Student: A proline juts from a loop beside the strands of our target, small ribosomal subunit protein eS6 from Halorubrum lacusprofundi, and aromatic side chains of a nanobody gather around it.

The target is: MAEFKVVIADPNTGETFQREVDGQDANRFLGRDIGDEIGGDAVGLSEHTIAITGGSDETGRPMREDVSGTRLKELLLEGGVGFEPSREGERKRITVRGREIDNDVAQINVSVVEGDDVAAALGEGDADADDADEE

The starting nanobody is: DVQLVESGGGLVQAGGSLRLSCAASGFTFSGSDVYWGRQAPGKGREWVSGIFSISGRTAYASSVKGRFTISRDNAKNTLYLQMNNLKPEDTALYYCARLAYDYGMLPGTATFHWGQGTQVTVSS

Backbone model:
């Protein structure tokens, strides 16, 4: 049974949301690659289109689109997904996962590429402000 | 410090073309998801186009597909948007943005970094 935590980024507002998906909704992600666009109805966003931007497994190994399939690979990284250097020239060996989503993925990162306010669509209308102050 | 600085906006007649640039600094540009958004007067923000991850895969909003082309030059840390066949409804403040994820933590987080924007005005 595939089960994923999906991190949904709304680039229009700078907010992020988390949804757990399983069953038929999770199946829409299996076999997809980083960079694929799918309908947002798998995460409750029926009027939205989302793009898969990345993911990780239970141990935090990141997916990289430059590694094919579902395999693990050790890369010497100079920056980017999996490693942000703290100084120029810093490199690190990081085990990464291939670009294809399979059952070993725990978290899927998506960004909304078409559609309106994600918070309203998910019914999460108050992320930060609890008093009567208008932002 | 993360910085995104847009340029290349201006006034153009309908059917014309413009090329926007976004100079990026303070992060590993080649490994980041970067994109363009826009905001028309009195309207909400709209995602326009993005380049995702290292492969350079691109995506476009349906309203601009076929007319706009996103590209990046990793050697210059610069994101571009070539806008052709411009229409009055393309009039907006155009901005670039970077989306970064914090890996290894669950639940994961995303951090957005925004530019100030460059104005594009399309006259009829």
């Amino acid at each position: 049974m595939a089960e994923f935590k999906v991190v949904i980024a709304d680039p229009n507002t700078g907010e992020t949301f988390q949804r757990e998906v399983d069953g038929q909704d999770a199946n829409r992600f299996l076999g997809r690659d980083i960079g694929d666009e799918i309908g947002g109805d798998a995460v409750g966003l029926s009027e939205h289109t989302i793009a898969i931007t990345g993911g990780s497994d239970e141990t935090g190994r990141p997916m990289r689109e430059d590694v094919s399939g579902t395999r693990l690979k050790e890369l010497l990284l100079e920056g980017g997904v999996g490693f942000e250097p703290s100084r120029e020239g810093e490199r690190k060996r990081i085990t990464v996962r291939g670009r294809e989503i399979d059952n070993d993925v725990a978290q899927i990162n998506v960004s909304v590429v078409e559609g309106d306010d994600v918070a309203a669509a998910l019914g999460e209308g108050d992320a930060d402000a609890d008093d009567a102050d208008e932002e | 410090d993360v910085q995104l600085v847009e340029s290349g906006g201006g006034l153009v007649q309908a059917g014309g073309s413009l090329r926007l640039s976004c100079a990026a600094s303070g992060f590993t540009f080649s490994g980041s998801d970067v994109y363009w958004g826009r905001q028309a007067p009195g309207k909400g923000r709209e995602w326009v186009s993005g380049i995702f991850s290292i492969s350079g895969r691109t995506a476009y909003a349906s309203s601009v597909k076929g007319r706009f082309t996103i590209s990046r030059d990793n050697a210059k840390n610069t994101l571009y948007l070539q806008m052709n066949n411009l229409k009055p409804e393309d009039t907006a403040l155009y901005y670039c943005a970077r989306l970064a994820y914090d890996y290894g933590m669950l639940p994961g987080t995303a951090t957005f970094h925004w530019g100030q924007g460059t104005q594009v005005t399309v006259s009829s």

How should I read the variants?

Tutor: Every structure and binding outcome here is predicted by a model, not measured. Each variant is built on and compared with the reference, the best design so far. Substitutions are always in the binder, and numbering is sequential along each chain, with no antibody scheme.

Student: Ser55 in CDR2 makes a backbone hydrogen bond to target Glu65, and Pro107 in CDR3 rests on target Gln18. Does Ser55Leu with Pro107Gly enhance predicted affinity?

Tutor: Yes, and this becomes the reference. Leu55 keeps the bond and adds packing against Glu65, while Gly107 bonds to Gln18 through its backbone. Either could be responsible.

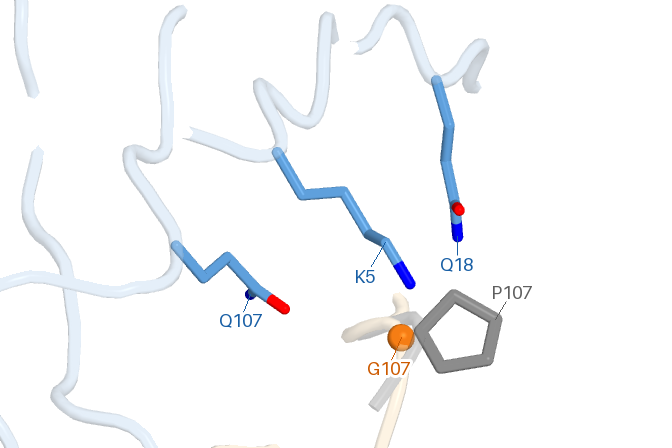
Pro107Gly near target Lys5, Gln18 and Gln107, with the old side chain gray, the new orange and the target's residues blue. Each close-up shows one of several predicted models, with close polar atoms joined by dashes; the text follows the consensus of the predictions, so the two can differ.

Student: Gly31 grazes target Gly80 and Val81. Tyr101 lies against target Val7 and Asn109 and hydrogen-bonds to Thr53 and Val110, while Met105 has no lasting contact. Is modelled binding diminished by Gly31Glu, Tyr101Asn and Met105Pro together?

Tutor: No, it is enhanced, and all three are kept. Glu31 forms a salt bridge with target Arg64, Asn101 retains the Thr53 bond, and Pro105 meets target Gly60. The binder's Asp102 and Tyr103 gain backbone bonds, so CDR3 may sit better, though no single substitution can be credited.

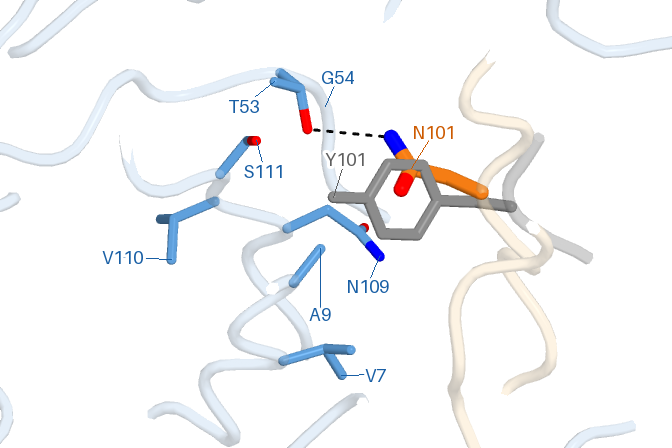
Tyr101Asn beside target Val7, Thr53 and Asn109.

Student: Thr28 lies on target Gly79 and Gly80, Gly104 brushes target Gln107, and Thr109 skims target Val7, Thr16 and Asn109. Judge Thr28Ser, Gly104Leu and Thr109Lys: does predicted binding drop?

Tutor: Yes, it drops. Ser28 loses the packing and a hydrogen bond to Gly80, and neither larger side chain gains a firm contact. Threonine's missing methyl is one possible cause.

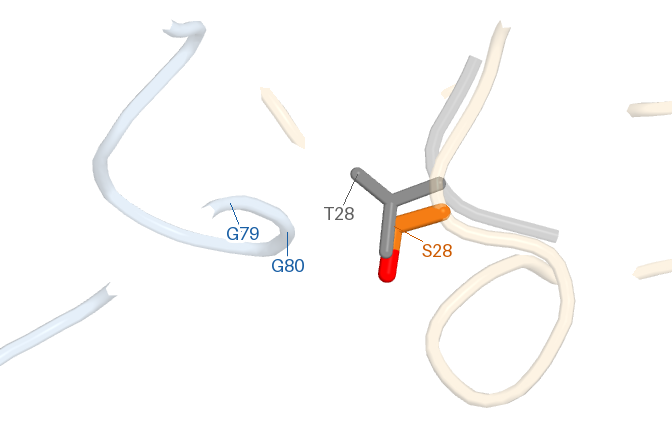
Thr28Ser beside target Gly79 and Gly80.

Student: Gly107 now only grazes target Lys5 and Gln107, while Phe112 covers target Ala9, Asp10, Pro11 and Gly14. In what direction, if any, would Gly107Trp with Phe112Leu move binding?

Tutor: Sharply downward in the prediction. The nanobody cannot be placed reliably, so there are no contacts to interpret. Added bulk in the loop, loss of the ring, or both may be to blame.

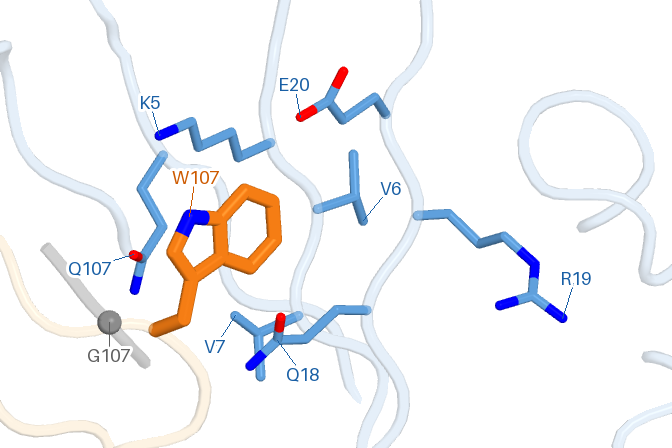
Gly107Trp with target Lys5, Gln18 and Gln107.

Student: Glu31 pairs with target Arg64 and contacts Gly80 and Val81. True or false: Glu31Ser strengthens computed binding.

Tutor: False; it is essentially unchanged, and the reference stays. Ser31 loses the salt bridge, but the binder's Thr28 gains hydrogen bonds to target Glu84, which may compensate.

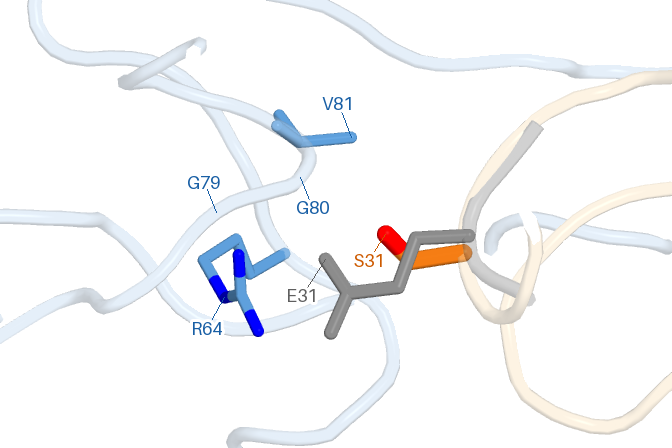
Glu31Ser near target Arg64, Gly80 and Val81.

Student: Thr109 only skims target Val7, Thr16 and Asn109. Evaluate Thr109Ser: better binder, worse, or equivalent?

Tutor: Equivalent, as modelled, so it is not adopted. Serine's contacts are similarly faint, suggesting that this methyl contributes little.

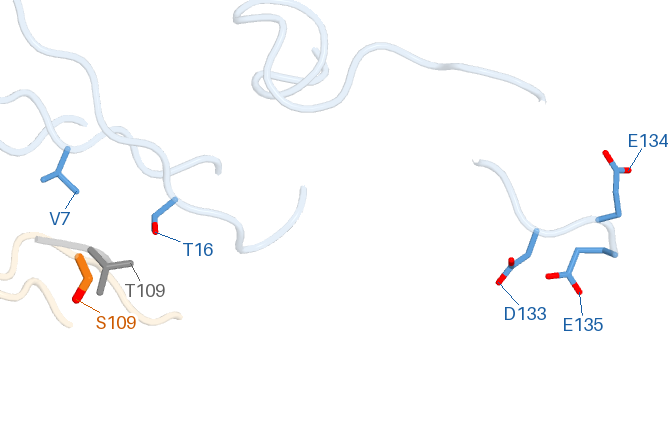
Thr109Ser near target Val7 and Thr16.

Student: Leu106 scarcely reaches target Lys5. Does Leu106Gly show enhanced predicted affinity over the reference?

Tutor: Yes, and it is carried forward. Gly106 has no stable contact itself, but neighbouring Gly107 gains a backbone bond to Lys5. Added flexibility probably lets the loop approach that strand.

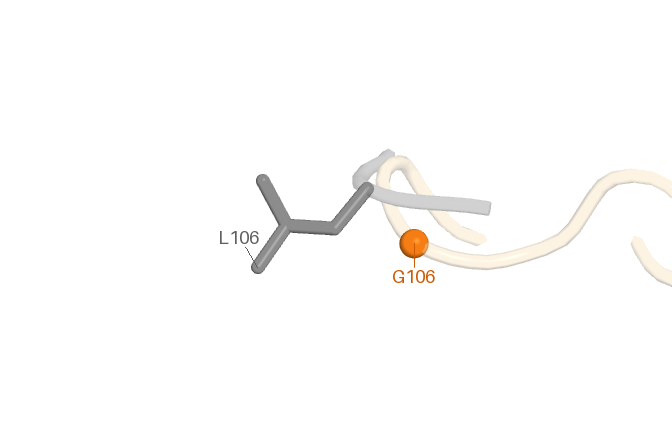
Leu106Gly, with no target residue close enough to draw.

Student: Ala59 lightly touches target Glu37. Is computed binding diminished in the Ala59Met variant?

Tutor: No, it is about the same, and alanine stays. Methionine reaches target Gly35, Glu37 and Ala51, but the binder's Phe52 loses Ala51, so one contact may simply replace another.

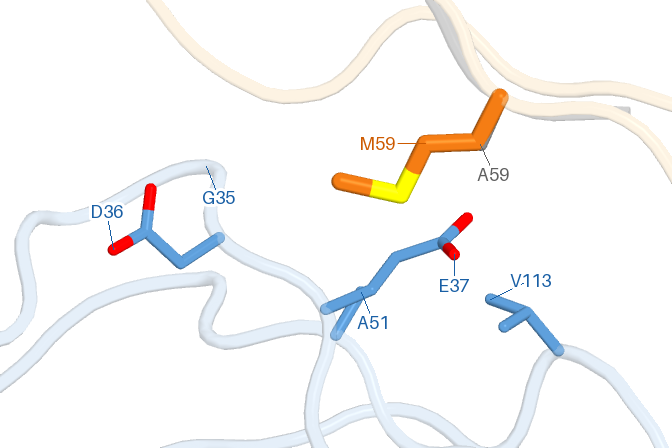
Ala59Met beside target Gly35, Glu37 and Ala51.

Student: Tyr103 lies across target Gly54, Gly55, Pro62 and Val81, with a backbone bond to Ser56. Judge Tyr103Thr: does binding drop?

Tutor: Yes, it is predicted to drop. The backbone bond survives, but the packing disappears. Glycines leave the target's backbone exposed, a surface that a broad ring probably covers better than a short, branched side chain.

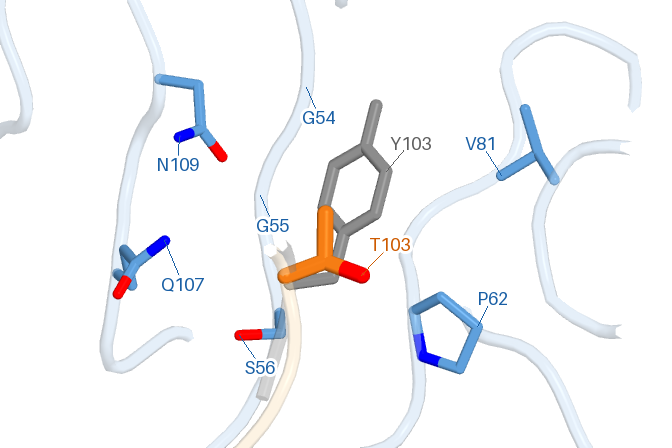
Tyr103Thr with target Gly54, Gly55, Ser56, Pro62 and Val81.

Student: Glu31 pairs with target Arg64, and Leu99 grazes target Ala9, Thr53 and Ser111. Which way, if any, would Glu31Met with Leu99Ile move modelled binding?

Tutor: Downward. Met31 keeps only its packing against target Gly80, and Ile99 makes faint contacts. Serine loses the same salt bridge without penalty, so methionine's bulk or isoleucine's branching may matter more.

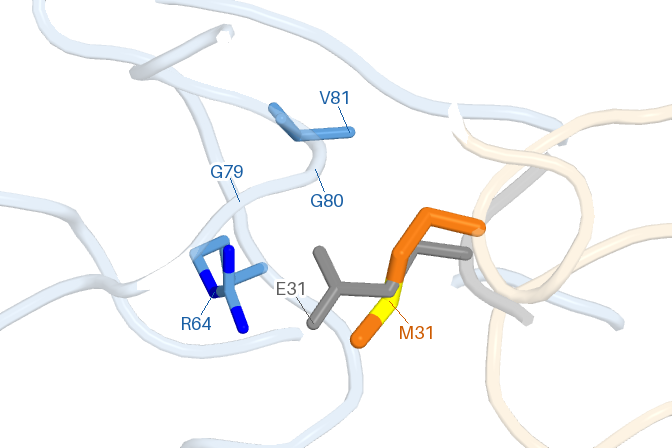
Glu31Met near target Arg64, Gly80 and Val81.

Student: Ala110 brushes target Ala9 and Thr16. True or false: Ala110Leu strengthens binding.

Tutor: False; predicted binding gets weaker. Leucine gains packing against target Val7 and Asn109, but the binder's Tyr35 loses target Pro11, and its Arg57 loses target Asp36. The extra bulk may shift the whole nanobody.

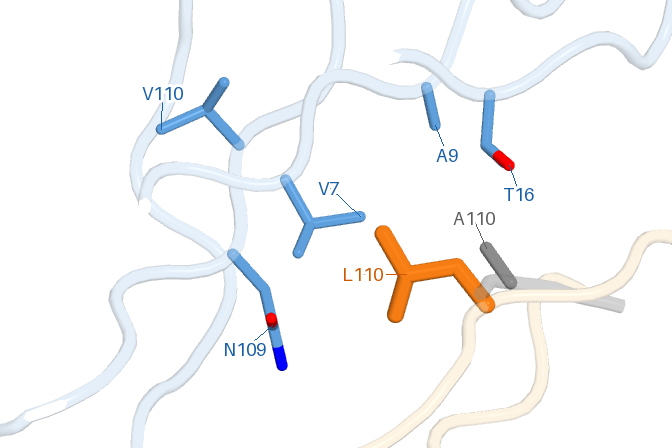
Ala110Leu among target Val7, Ala9, Thr16 and Asn109.

Student: Ser53 and Leu55 both hydrogen-bond to target Glu65, and Thr109 skims target Val7 and Thr16. Evaluate Ser53Gln, Leu55His and Thr109Tyr together: better, worse, or equivalent?

Tutor: Equivalent by prediction, so none is kept. Gln53 and His55 add contacts around Glu65, and Tyr109 leans on Thr16. However, the binder's Ile54 loses its Glu65 bond and Tyr35 leaves target Pro11, perhaps cancelling the gains.

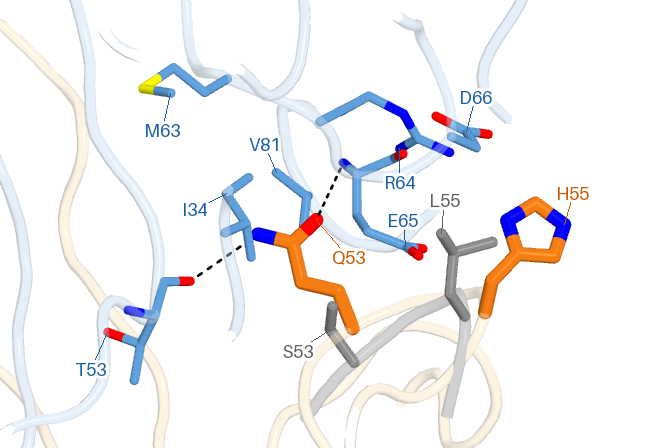
Ser53Gln and Leu55His around target Ile34, Glu65 and Asp66.

Student: Arg57 forms salt bridges with target Asp36 and Glu65 and contacts Ile34 and Gly35, while Thr109 still skims target Val7 and Thr16. Does Arg57Phe with Thr109Ser enhance expected affinity?

Tutor: No, it is diminished. Phe57 retains only Gly35, and Ser109 remains peripheral. Since Thr109Ser alone is neutral on an earlier reference, the likely cause is removing a positive charge from an acidic patch.

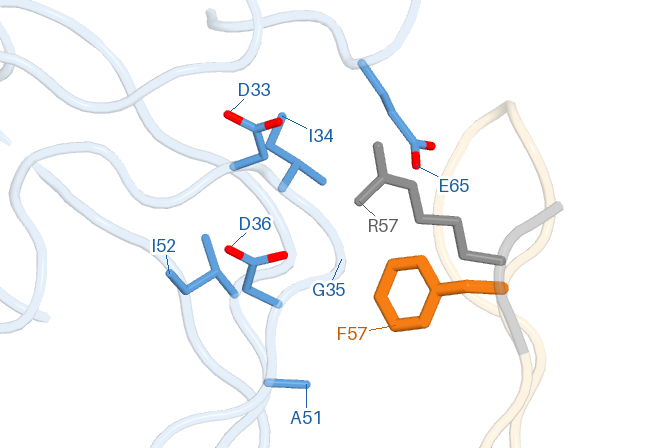
Arg57Phe near target Gly35, Asp36 and Glu65.

Student: Phe112 spans target Ala9, Asp10, Pro11 and Gly14. Is predicted binding diminished by Phe112His?

Tutor: Probably, though with some doubt. Histidine holds Pro11 and Gly14 but loses Ala9 and Asp10. A smaller, more polar ring may cover this patch less well.

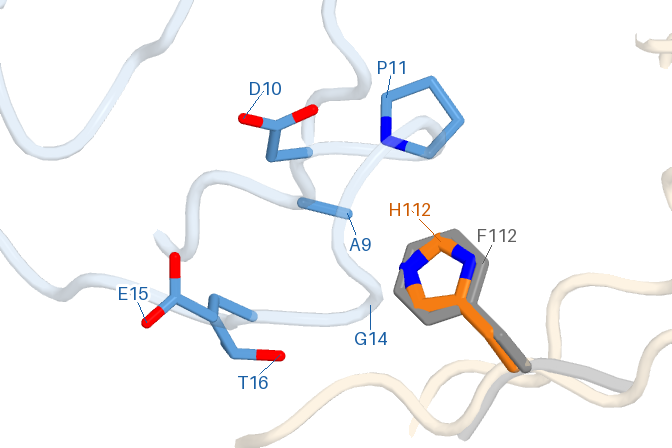
Phe112His beside target Ala9, Asp10, Pro11 and Gly14.

Student: Leu55 rests against target Glu65 and bonds to it through the backbone. Judge Leu55Gly: does computed binding drop?

Tutor: Yes, steeply. No dependable arrangement of the complex emerges, so contacts cannot explain it. Serine, leucine and histidine all support the backbone bond, and glycine may leave this turn too loose.

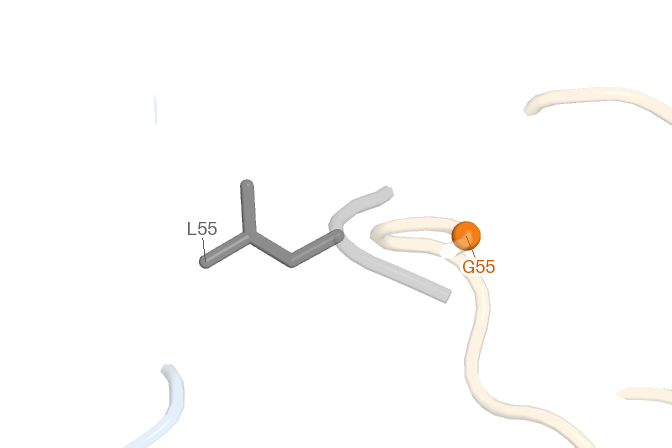
Leu55Gly, with the old binder laid onto the new pose and no target residue close enough to draw.

Student: Asn101 hydrogen-bonds to target Thr53 and touches Asn109. In what direction, if any, would Asn101Leu move binding?

Tutor: Far downward, as modelled. Leucine keeps the Asn109 contact but cannot make the side-chain bond, and the binder's Asp102 loses its bond to target Gln107. Tyrosine and asparagine both bond to Thr53, suggesting that a polar group is needed here.

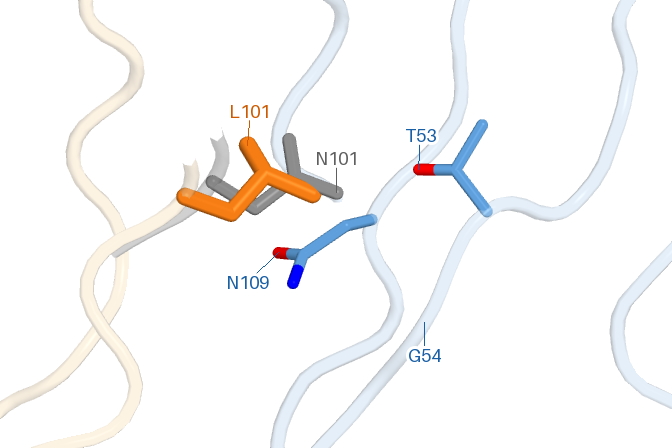
Asn101Leu beside target Thr53, Gly54 and Asn109.

Student: Ser53 hydrogen-bonds to target Glu65. True or false: Ser53Gly strengthens binding.

Tutor: True, predicted binding improves, and this becomes the reference. Gly53 only grazes Glu65, so local contacts do not explain the gain. Elsewhere, the binder's Ala59 meets target Val113 and its Arg98 pairs with target Glu84, possibly reflecting a small change in seating.

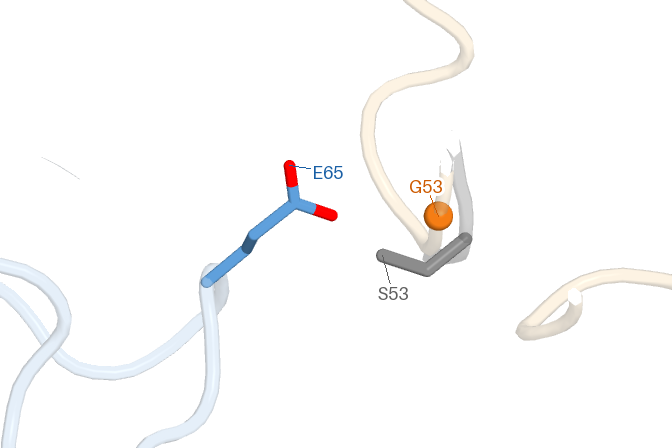
Ser53Gly beside target Glu65.

Student: Gly108 makes a backbone bond to target Gln18. Evaluate Gly108Asn: better binder, worse, or equivalent?

Tutor: Equivalent in the prediction, so glycine stays. Asparagine keeps that bond and adds one to target Lys5, but the binder's Arg98 loses its salt bridge, which may offset the gain.

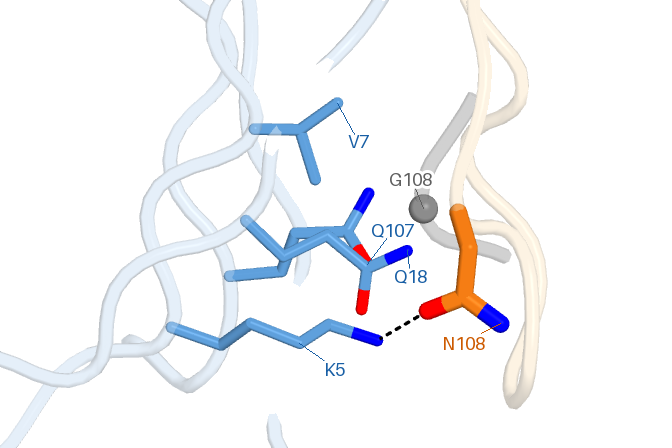
Gly108Asn near target Lys5 and Gln18.

Student: Which design is best overall?

Tutor: The one carrying Gly31Glu, Ser53Gly, Ser55Leu, Tyr101Asn, Met105Pro, Leu106Gly and Pro107Gly. It is predicted to bind far better than the start, with moderate confidence in its interface.

Its sequence is: DVQLVESGGGLVQAGGSLRLSCAASGFTFSESDVYWGRQAPGKGREWVSGIFGILGRTAYASSVKGRFTISRDNAKNTLYLQMNNLKPEDTALYYCARLANDYGPGGGTATFHWGQGTQVTVSS

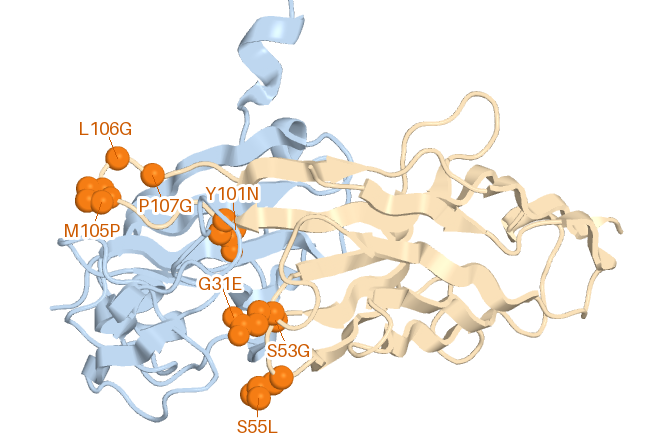
The whole final complex, with the target pale blue, the binder pale orange and side chains that differ from the start as orange spheres.

Student: What does this target want from a binder?

Tutor: The predictions favor aromatic cover in two places: Phe112, alongside Tyr35 and Trp47, around target Pro11, and Tyr103 over target Gly54 and Gly55. They also favor a hydrogen-bonding side chain at binder position 101 for target Thr53, a positive charge at 57 facing target Asp36, and a side chain such as leucine at 55 against target Glu65.

Glycine is favored at binder positions 53 and 106, but strongly disfavored at 55. The predictions also argue against leucine at 101 or 110, and against shrinking the aromatic residues at 103 and probably 112. Extra contacts at 59 or 108 bring no computed benefit, so weigh each new contact against what the rest of the interface gives up.